Student: The target is a eukaryotic autophagy-related protein, with the sequence: MARTSFKMEHDLEKRQSESARIRDKYPDRIPVIVEKAGKTDVPEIDKKKYLVPADLTVGQFVYVVRKRIKLSPEKAIFVFVKNTLPPTASLMSAIYEENKDEDGFLYMTYSGENTFGSA

The starting design is a 66-residue minibinder: PSLYERRLYIDYLDILIGGPVPSWDKIDEKEFERKIEEFEKKYGKDAEKYIRILREEFEKLKREYQ

Predicted starting complex, target first:
């Protein structure tokens, strides 16, 4: 069901413990949670948890997200970090360091609409 | 880069990011090998250098998981 977010399924202490373990085990990777924004006309992603190479660009990651949701070529997808569209040329490591949650994960949300949270 | 080259690279990234580790505490070697076979079948010789990289990453993840 679309109503169970990662934060709703796991309390803060467990999320912090898991992200710390992941960062220690896989120091060259960024732990990312990808979720669909509220109600939007795009499909649910089949997997929300990603270990992303630190030197991947936002644009490259968005291509993988598009592939996984099987979005038709004519439809747009917008991927947000903290309600803002990150520059596609930015490194995922740079986005992570600036935007990581207090729990140590980077949260990204996708929508078929270019206006997140403000309509 | 050509459409073919872009598609090849995106398929490589998809395996790199999601193929061998379906969740953070679980390694799925059979799924990884299936993905590698699919990739090699689709791109032939052009996949060779990427498959080598993917296998090195998979072995690293397996060692660290254990």
């Amino acid at each position: 069901m679309a109503r169970t977010s990662f934060k709703m399924e796991h309390d803060l202490e467990k999320r912090q413990s898991e992200s710390a373990r992941i960062r220690d085990k896989y120091p060259d990777r960024i732990p990312v949670i990808v979720e669909k924004a509220g109600k939007t006309d795009v499909p649910e992603i089949d997997k929300k948890k990603y270990l992303v190479p630190a030197d991947l660009t936002v644009g490259q990651f968005v291509y993988v997200v598009r592939k996984r949701i099987k979005l038709s070529p004519e439809k747009a997808i917008f991927v947000f970090v903290k309600n803002t569209l990150p520059p596609t040329a930015s490194l995922m490591s740079a986005i992570y360091e600036e935007n990581k949650d207090e729990d140590g994960f980077l949260y990204m949300t996708y929508s078929g609409e270019n206006t997140f949270g403000s309509a | 880069p050509s459409l073919y080259e872009r598609r090849l690279y995106i398929d490589y990234l998809d395996i790199l990011i999601g193929g061998p580790v379906p969740s953070w505490d679980k390694i799925d070697e059979k799924e990884f090998e299936r993905k590698i076979e699919e990739f090699e079948k689709k791109y032939g010789k052009d996949a060779e250098k990427y498959i080598r990289i993917l296998r090195e990453e998979f072995e690293k993840l397996k060692r660290e998981y254990q």

Where do they meet?

Tutor: Every structure and binding judgement here comes from computation rather than experiment. The binder's first helix lays I10, L13, L16 and I17 against a largely hydrophobic surface that includes target Y50, P53, F61, Y63 and V64, while binder D11 and D14 pair with positive charges nearby. Binder W24, on a loop, sits in a pocket including target I22, P31, L51 and F105. The third helix meets target Y26, D28 and R29.

Student: What does L13F, in the first helix, do?

Tutor: It is expected to reduce affinity. Leucine touches target Q60 and V64; phenylalanine trades V64 for L56. The binder shifts, and its W24 loses part of the pocket, suggesting that the ring doesn't fit the original arrangement.

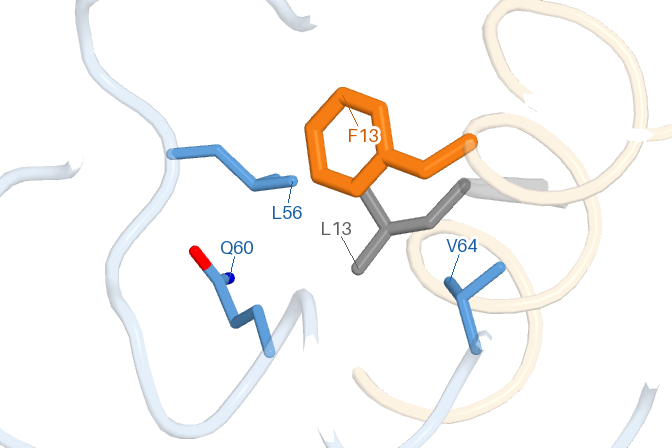
L13F, with the old side chain gray, the new one orange, and target L56, Q60 and V64 blue. The close-ups each come from a single predicted structure, whose polar contacts are dashed; only those that persist from model to model count as bonds in the text.

Student: And L13K with E57L, in the third helix?

Tutor: That pair is far less likely to bind, by the model, and has no reliable placement. It puts a charge where leucine meets target V64 and removes a salt bridge to target R29. Either could be responsible.

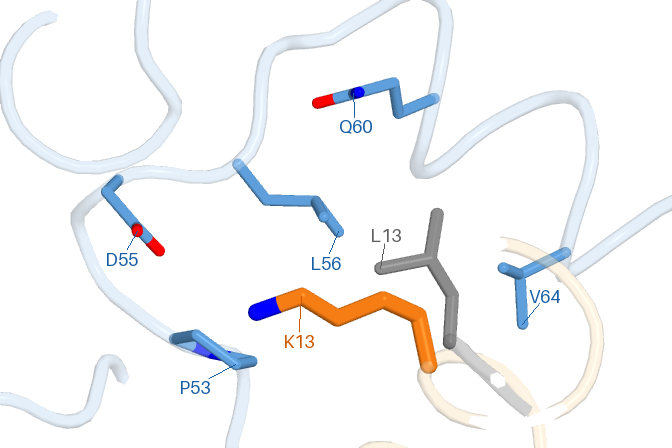
L13K beside target P53, D55, L56, Q60 and V64.

Student: What about I17V, in the first helix?

Tutor: It is expected to enhance affinity and becomes the working design, on which later steps build. Valine, one carbon smaller, still touches target Y50, F61 and V64, so the contacts alone don't explain the gain.

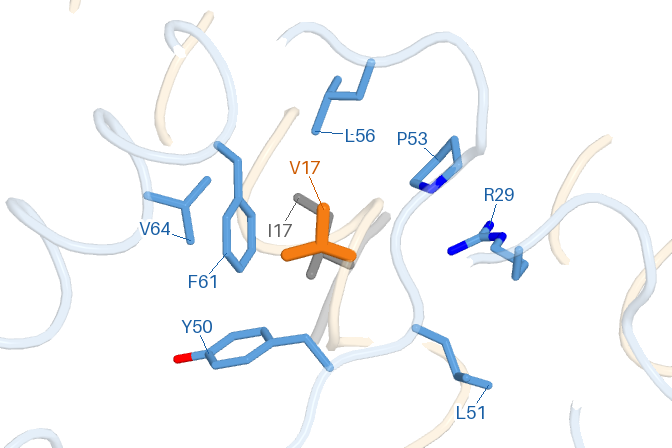
I17V among target R29, Y50, L51, P53, L56, F61 and V64.

Student: And V17F at the same position?

Tutor: Affinity is expected to fall sharply, so valine stays. Its packing against target Y50, F61 and V64 gives way to an uncertain binding arrangement. The ring is probably too bulky.

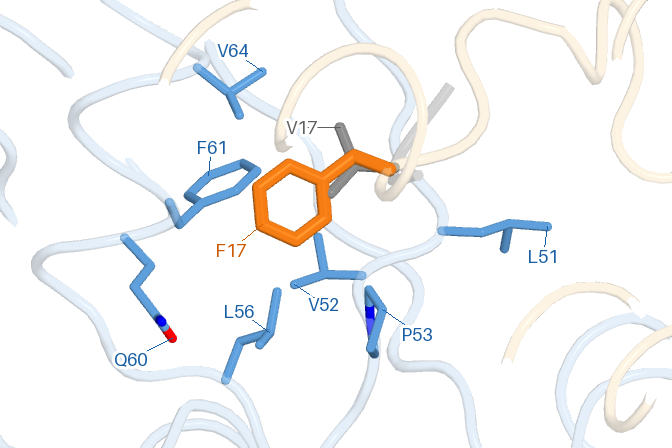
V17F among target L51, V52, P53, L56, Q60, F61 and V64.

Student: How does L61R, in the third helix, fare?

Tutor: It is less likely to bind, by the model. Leucine rests against target Y26 and R29. Arginine keeps Y26 and reaches target L51, but brings its positive charge near R29. That repulsion may be why the binder shifts.

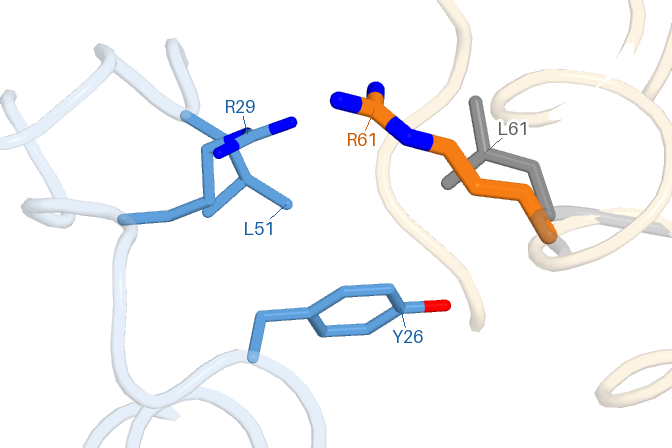
L61R near target Y26, R29 and L51, with the old binder laid onto the new pose.

Student: What about D11V, in the first helix?

Tutor: Predicted affinity is about unchanged, and aspartate stays. Valine gives up the salt bridge to target K67 and only grazes it, so that bridge seems dispensable.

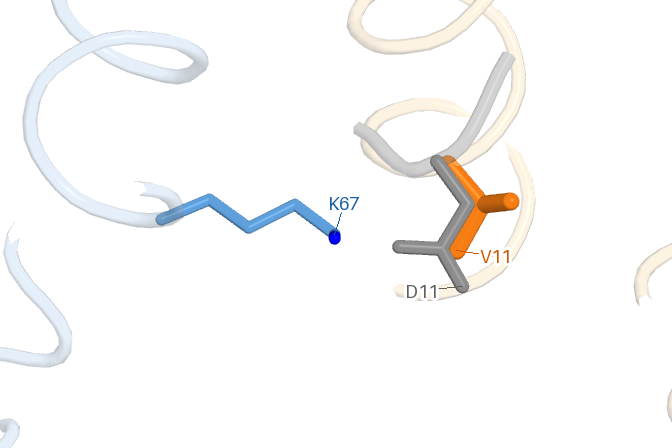
D11V beside target K67.

Student: And I10M next door?

Tutor: It is expected to reduce affinity greatly. Isoleucine touches target Y63 and K67; methionine keeps only Y63, and binder L16 loses its backbone hydrogen bond to target R29. A compact, branched side chain may sit better here.

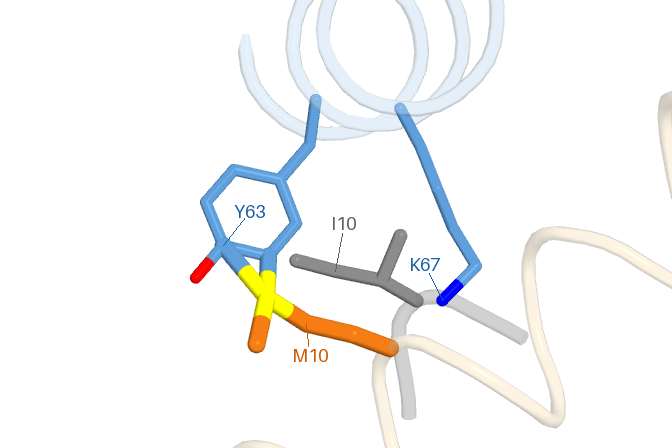
I10M beside target Y63 and K67.

Student: What does G18N do at the end of that helix?

Tutor: It makes binding more likely, by the model, and joins the working design. Glycine hardly reaches target K47, whereas asparagine hydrogen-bonds to it and lies against target Y50 and R68. An amide plausibly suits this polar edge. Binder D25 also gains a salt bridge to target R21.

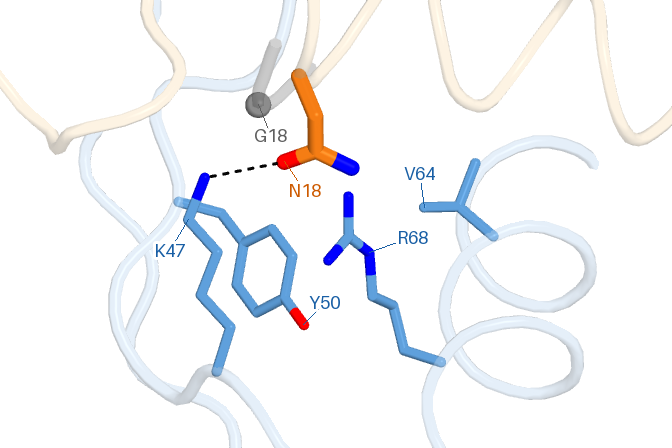
G18N among target K47, Y50, V64 and R68.

Student: How about L16Q in the first helix with W24V in the loop?

Tutor: This step is expected to reduce affinity. Glutamine preserves leucine's contacts with target R29 and P53, but valine loses tryptophan's with target E18, P31, Y50 and F105. An underfilled pocket is a likely cause, though the mutations aren't separated.

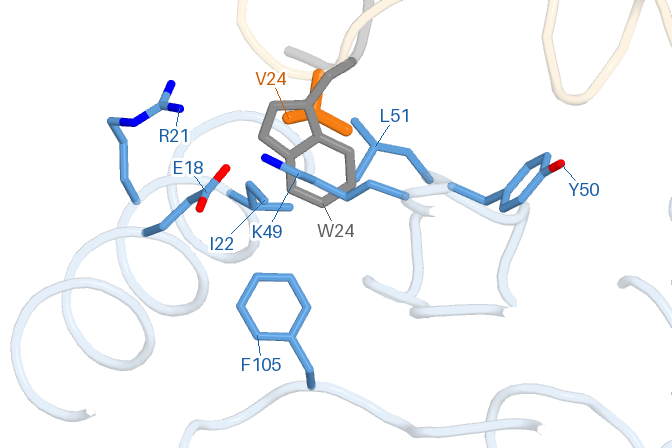
W24V among target E18, R21, I22, K49, Y50, L51 and F105.

Student: And W24F alone?

Tutor: It is about as likely to bind, by the model, and tryptophan stays. Phenylalanine loses the hydrogen bond to target E18 but touches the same pocket residues, suggesting that aromatic bulk matters more than that bond.

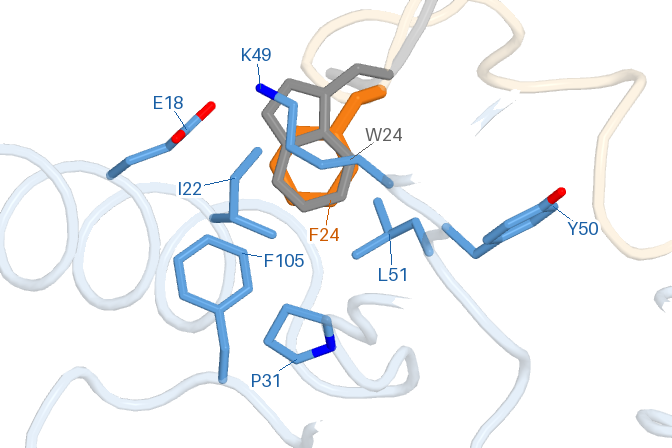
W24F among target E18, I22, P31, K49, Y50, L51 and F105.

Student: What happens with N18S?

Tutor: It is expected to reduce affinity greatly. Serine hydrogen-bonds to target R68 instead of K47, and binder W24 loses contact with target I22. The shorter side chain may seat the adjoining loop differently.

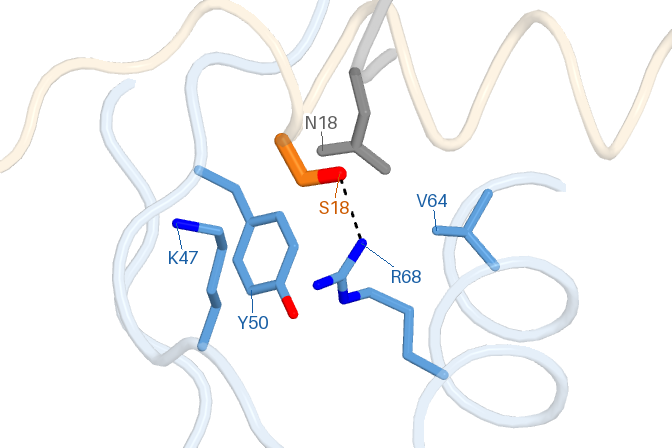
N18S among target K47, Y50, V64 and R68.

Student: What about I10T together with I27P, in the loop?

Tutor: The pair is far more likely to bind, by the model, and both enter the working design. Threonine, branched like isoleucine, keeps target Y63 and K67. Proline largely gives up isoleucine's contact with target Y26, which binder V21 now touches. Proline may stiffen the loop, but neither mutation can take the credit alone.

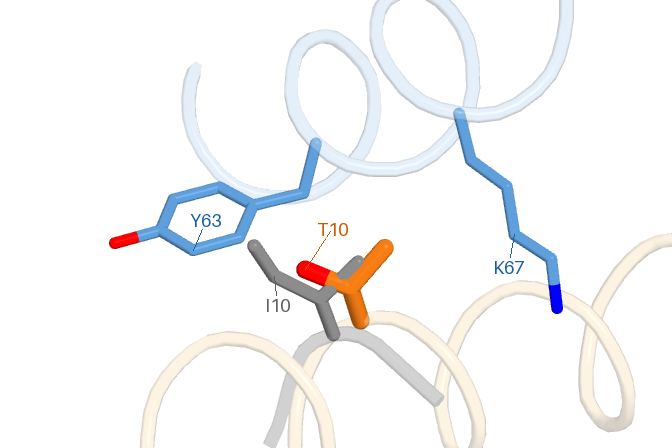
I10T beside target Y63 and K67.

Student: And E64K, in the third helix?

Tutor: It is expected to reduce affinity greatly. Lysine keeps target Y26 and replaces a like-charge pairing with target D28 by a salt bridge, so the local chemistry doesn't explain the result. Losses elsewhere may matter: binder V17 leaves target Y50, and binder V21 leaves target Y26.

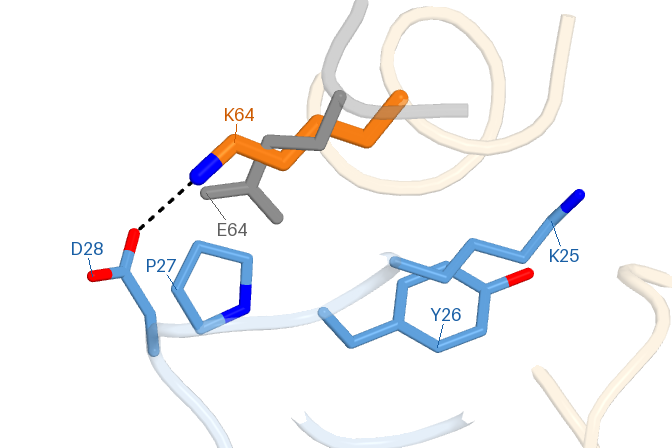
E64K near target K25, Y26, P27 and D28.

Student: How does D11Y fare?

Tutor: It is less likely to bind, by the model. The salt bridge to target K67 goes, but valine loses that too without a predicted cost, in an earlier working design. Tyrosine's bulk may therefore be the problem.

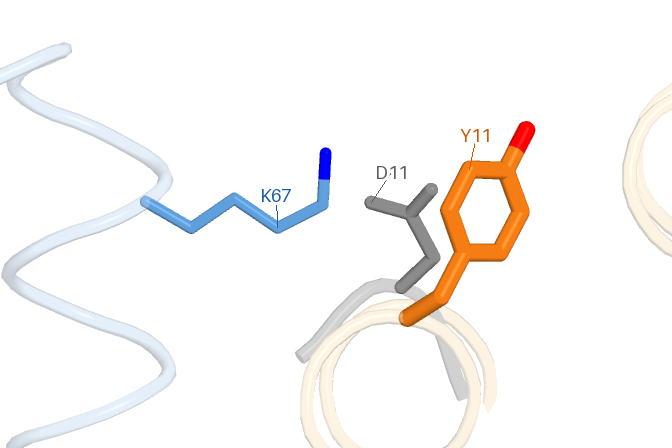
D11Y beside target K67.

Student: What about V17M with the third helix's K60R?

Tutor: Together they are expected to reduce affinity sharply. Methionine reaches target P53, L56, F61 and V64, but loses valine's contact with target Y50 and backbone hydrogen bond to target R29. Arginine keeps lysine's salt bridge to target D28 while nearing the positive R29. Crowding, repulsion or both could contribute.

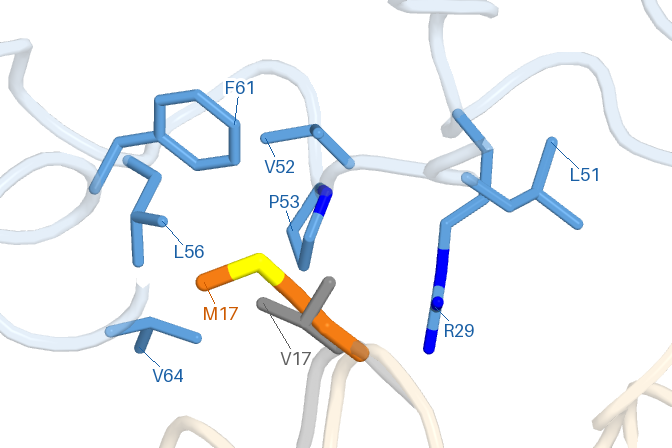
V17M among target R29, L51, V52, P53, L56, F61 and V64.

Student: And D25E, in the loop?

Tutor: Expected affinity stays about level, and aspartate is retained. Both acids form a salt bridge with target R21 and a backbone hydrogen bond to target Y26, so the extra length seems tolerated.

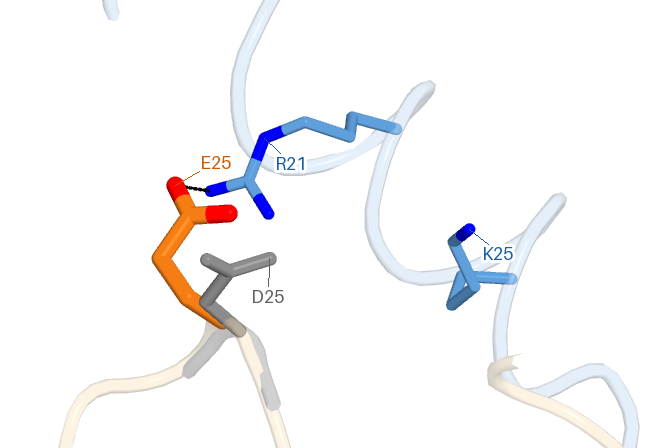
D25E near target R21 and K25.

Student: What does L16F do?

Tutor: It makes binding less likely, by the model. Phenylalanine keeps leucine's contacts with target R29 and P53, but binder D14 loses its salt bridge to target K67, and binder V17 leaves target Y50. The ring may nudge the helix.

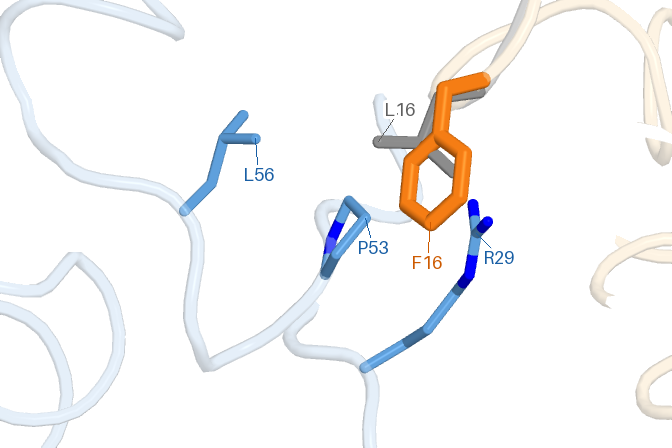
L16F beside target R29, P53 and L56.

Student: And E57A?

Tutor: It is expected to reduce affinity. Glutamate pairs with target R29, while alanine makes no lasting contact, which suggests that this salt bridge contributes.

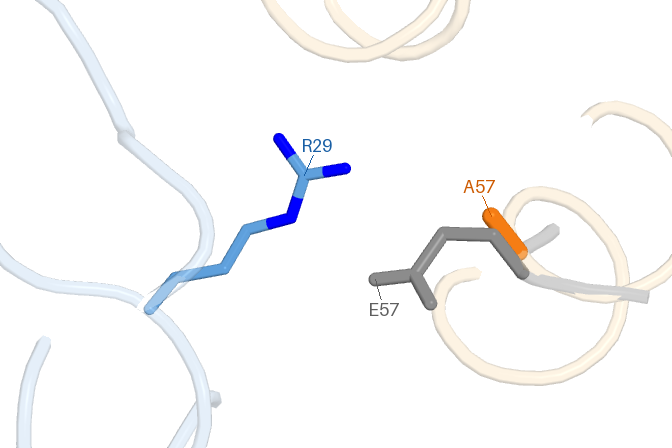
E57A near target R29.

Student: What about T10W with L13Y?

Tutor: That design is far less likely to bind, by the model. Tryptophan keeps target Y63 but loses K67. Tyrosine trades target Y63 for L56 and hydrogen-bonds to target Q60, while binder Y9 loses its own bond to Q60. Either ring, or both, may be too large.

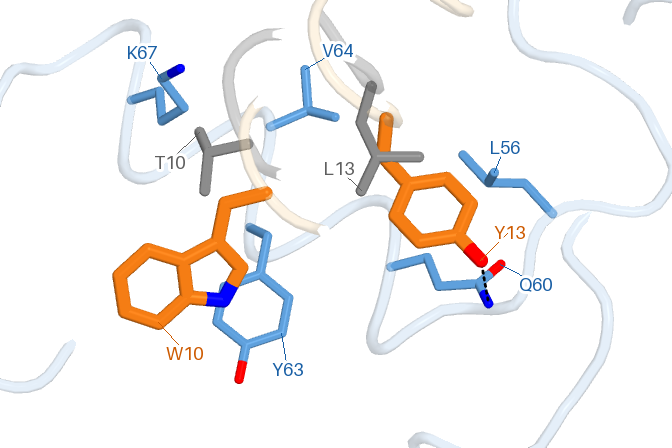
L13Y and T10W among target L56, Q60, Y63, V64 and K67.

Student: Which design comes out best overall?

Tutor: The one carrying I10T, I17V, G18N and I27P, which by the model is far more likely to bind than the start: PSLYERRLYTDYLDILVNGPVPSWDKPDEKEFERKIEEFEKKYGKDAEKYIRILREEFEKLKREYQ

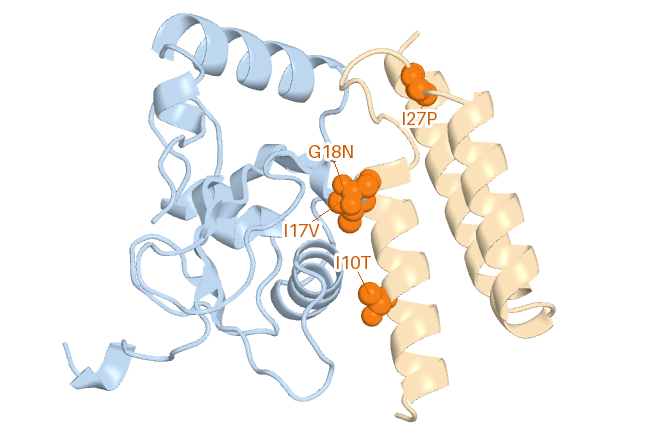
The final complex, with the target pale blue, the binder pale orange and side chains that differ from the start as orange spheres.

Student: So what does this target want from a binder?

Tutor: The predictions favor modest side chains along the binder's first helix: threonine at 10 against target Y63 and K67, leucines at 13 and 16, valine at 17 by target Y50 and V52, and asparagine at 18 by target K47. In the loop, they favor tryptophan or phenylalanine at 24 to fill the pocket, and accept either acid at 25, facing target R21. Proline at 27 is supported only together with threonine at 10. On the third helix, they favor glutamate at 57 for target R29 and leucine at 61 against target Y26.

They argue against longer or aromatic replacements on the first helix's contact face, serine at 18, and new positive charges at 61 or 64, even where a salt bridge forms.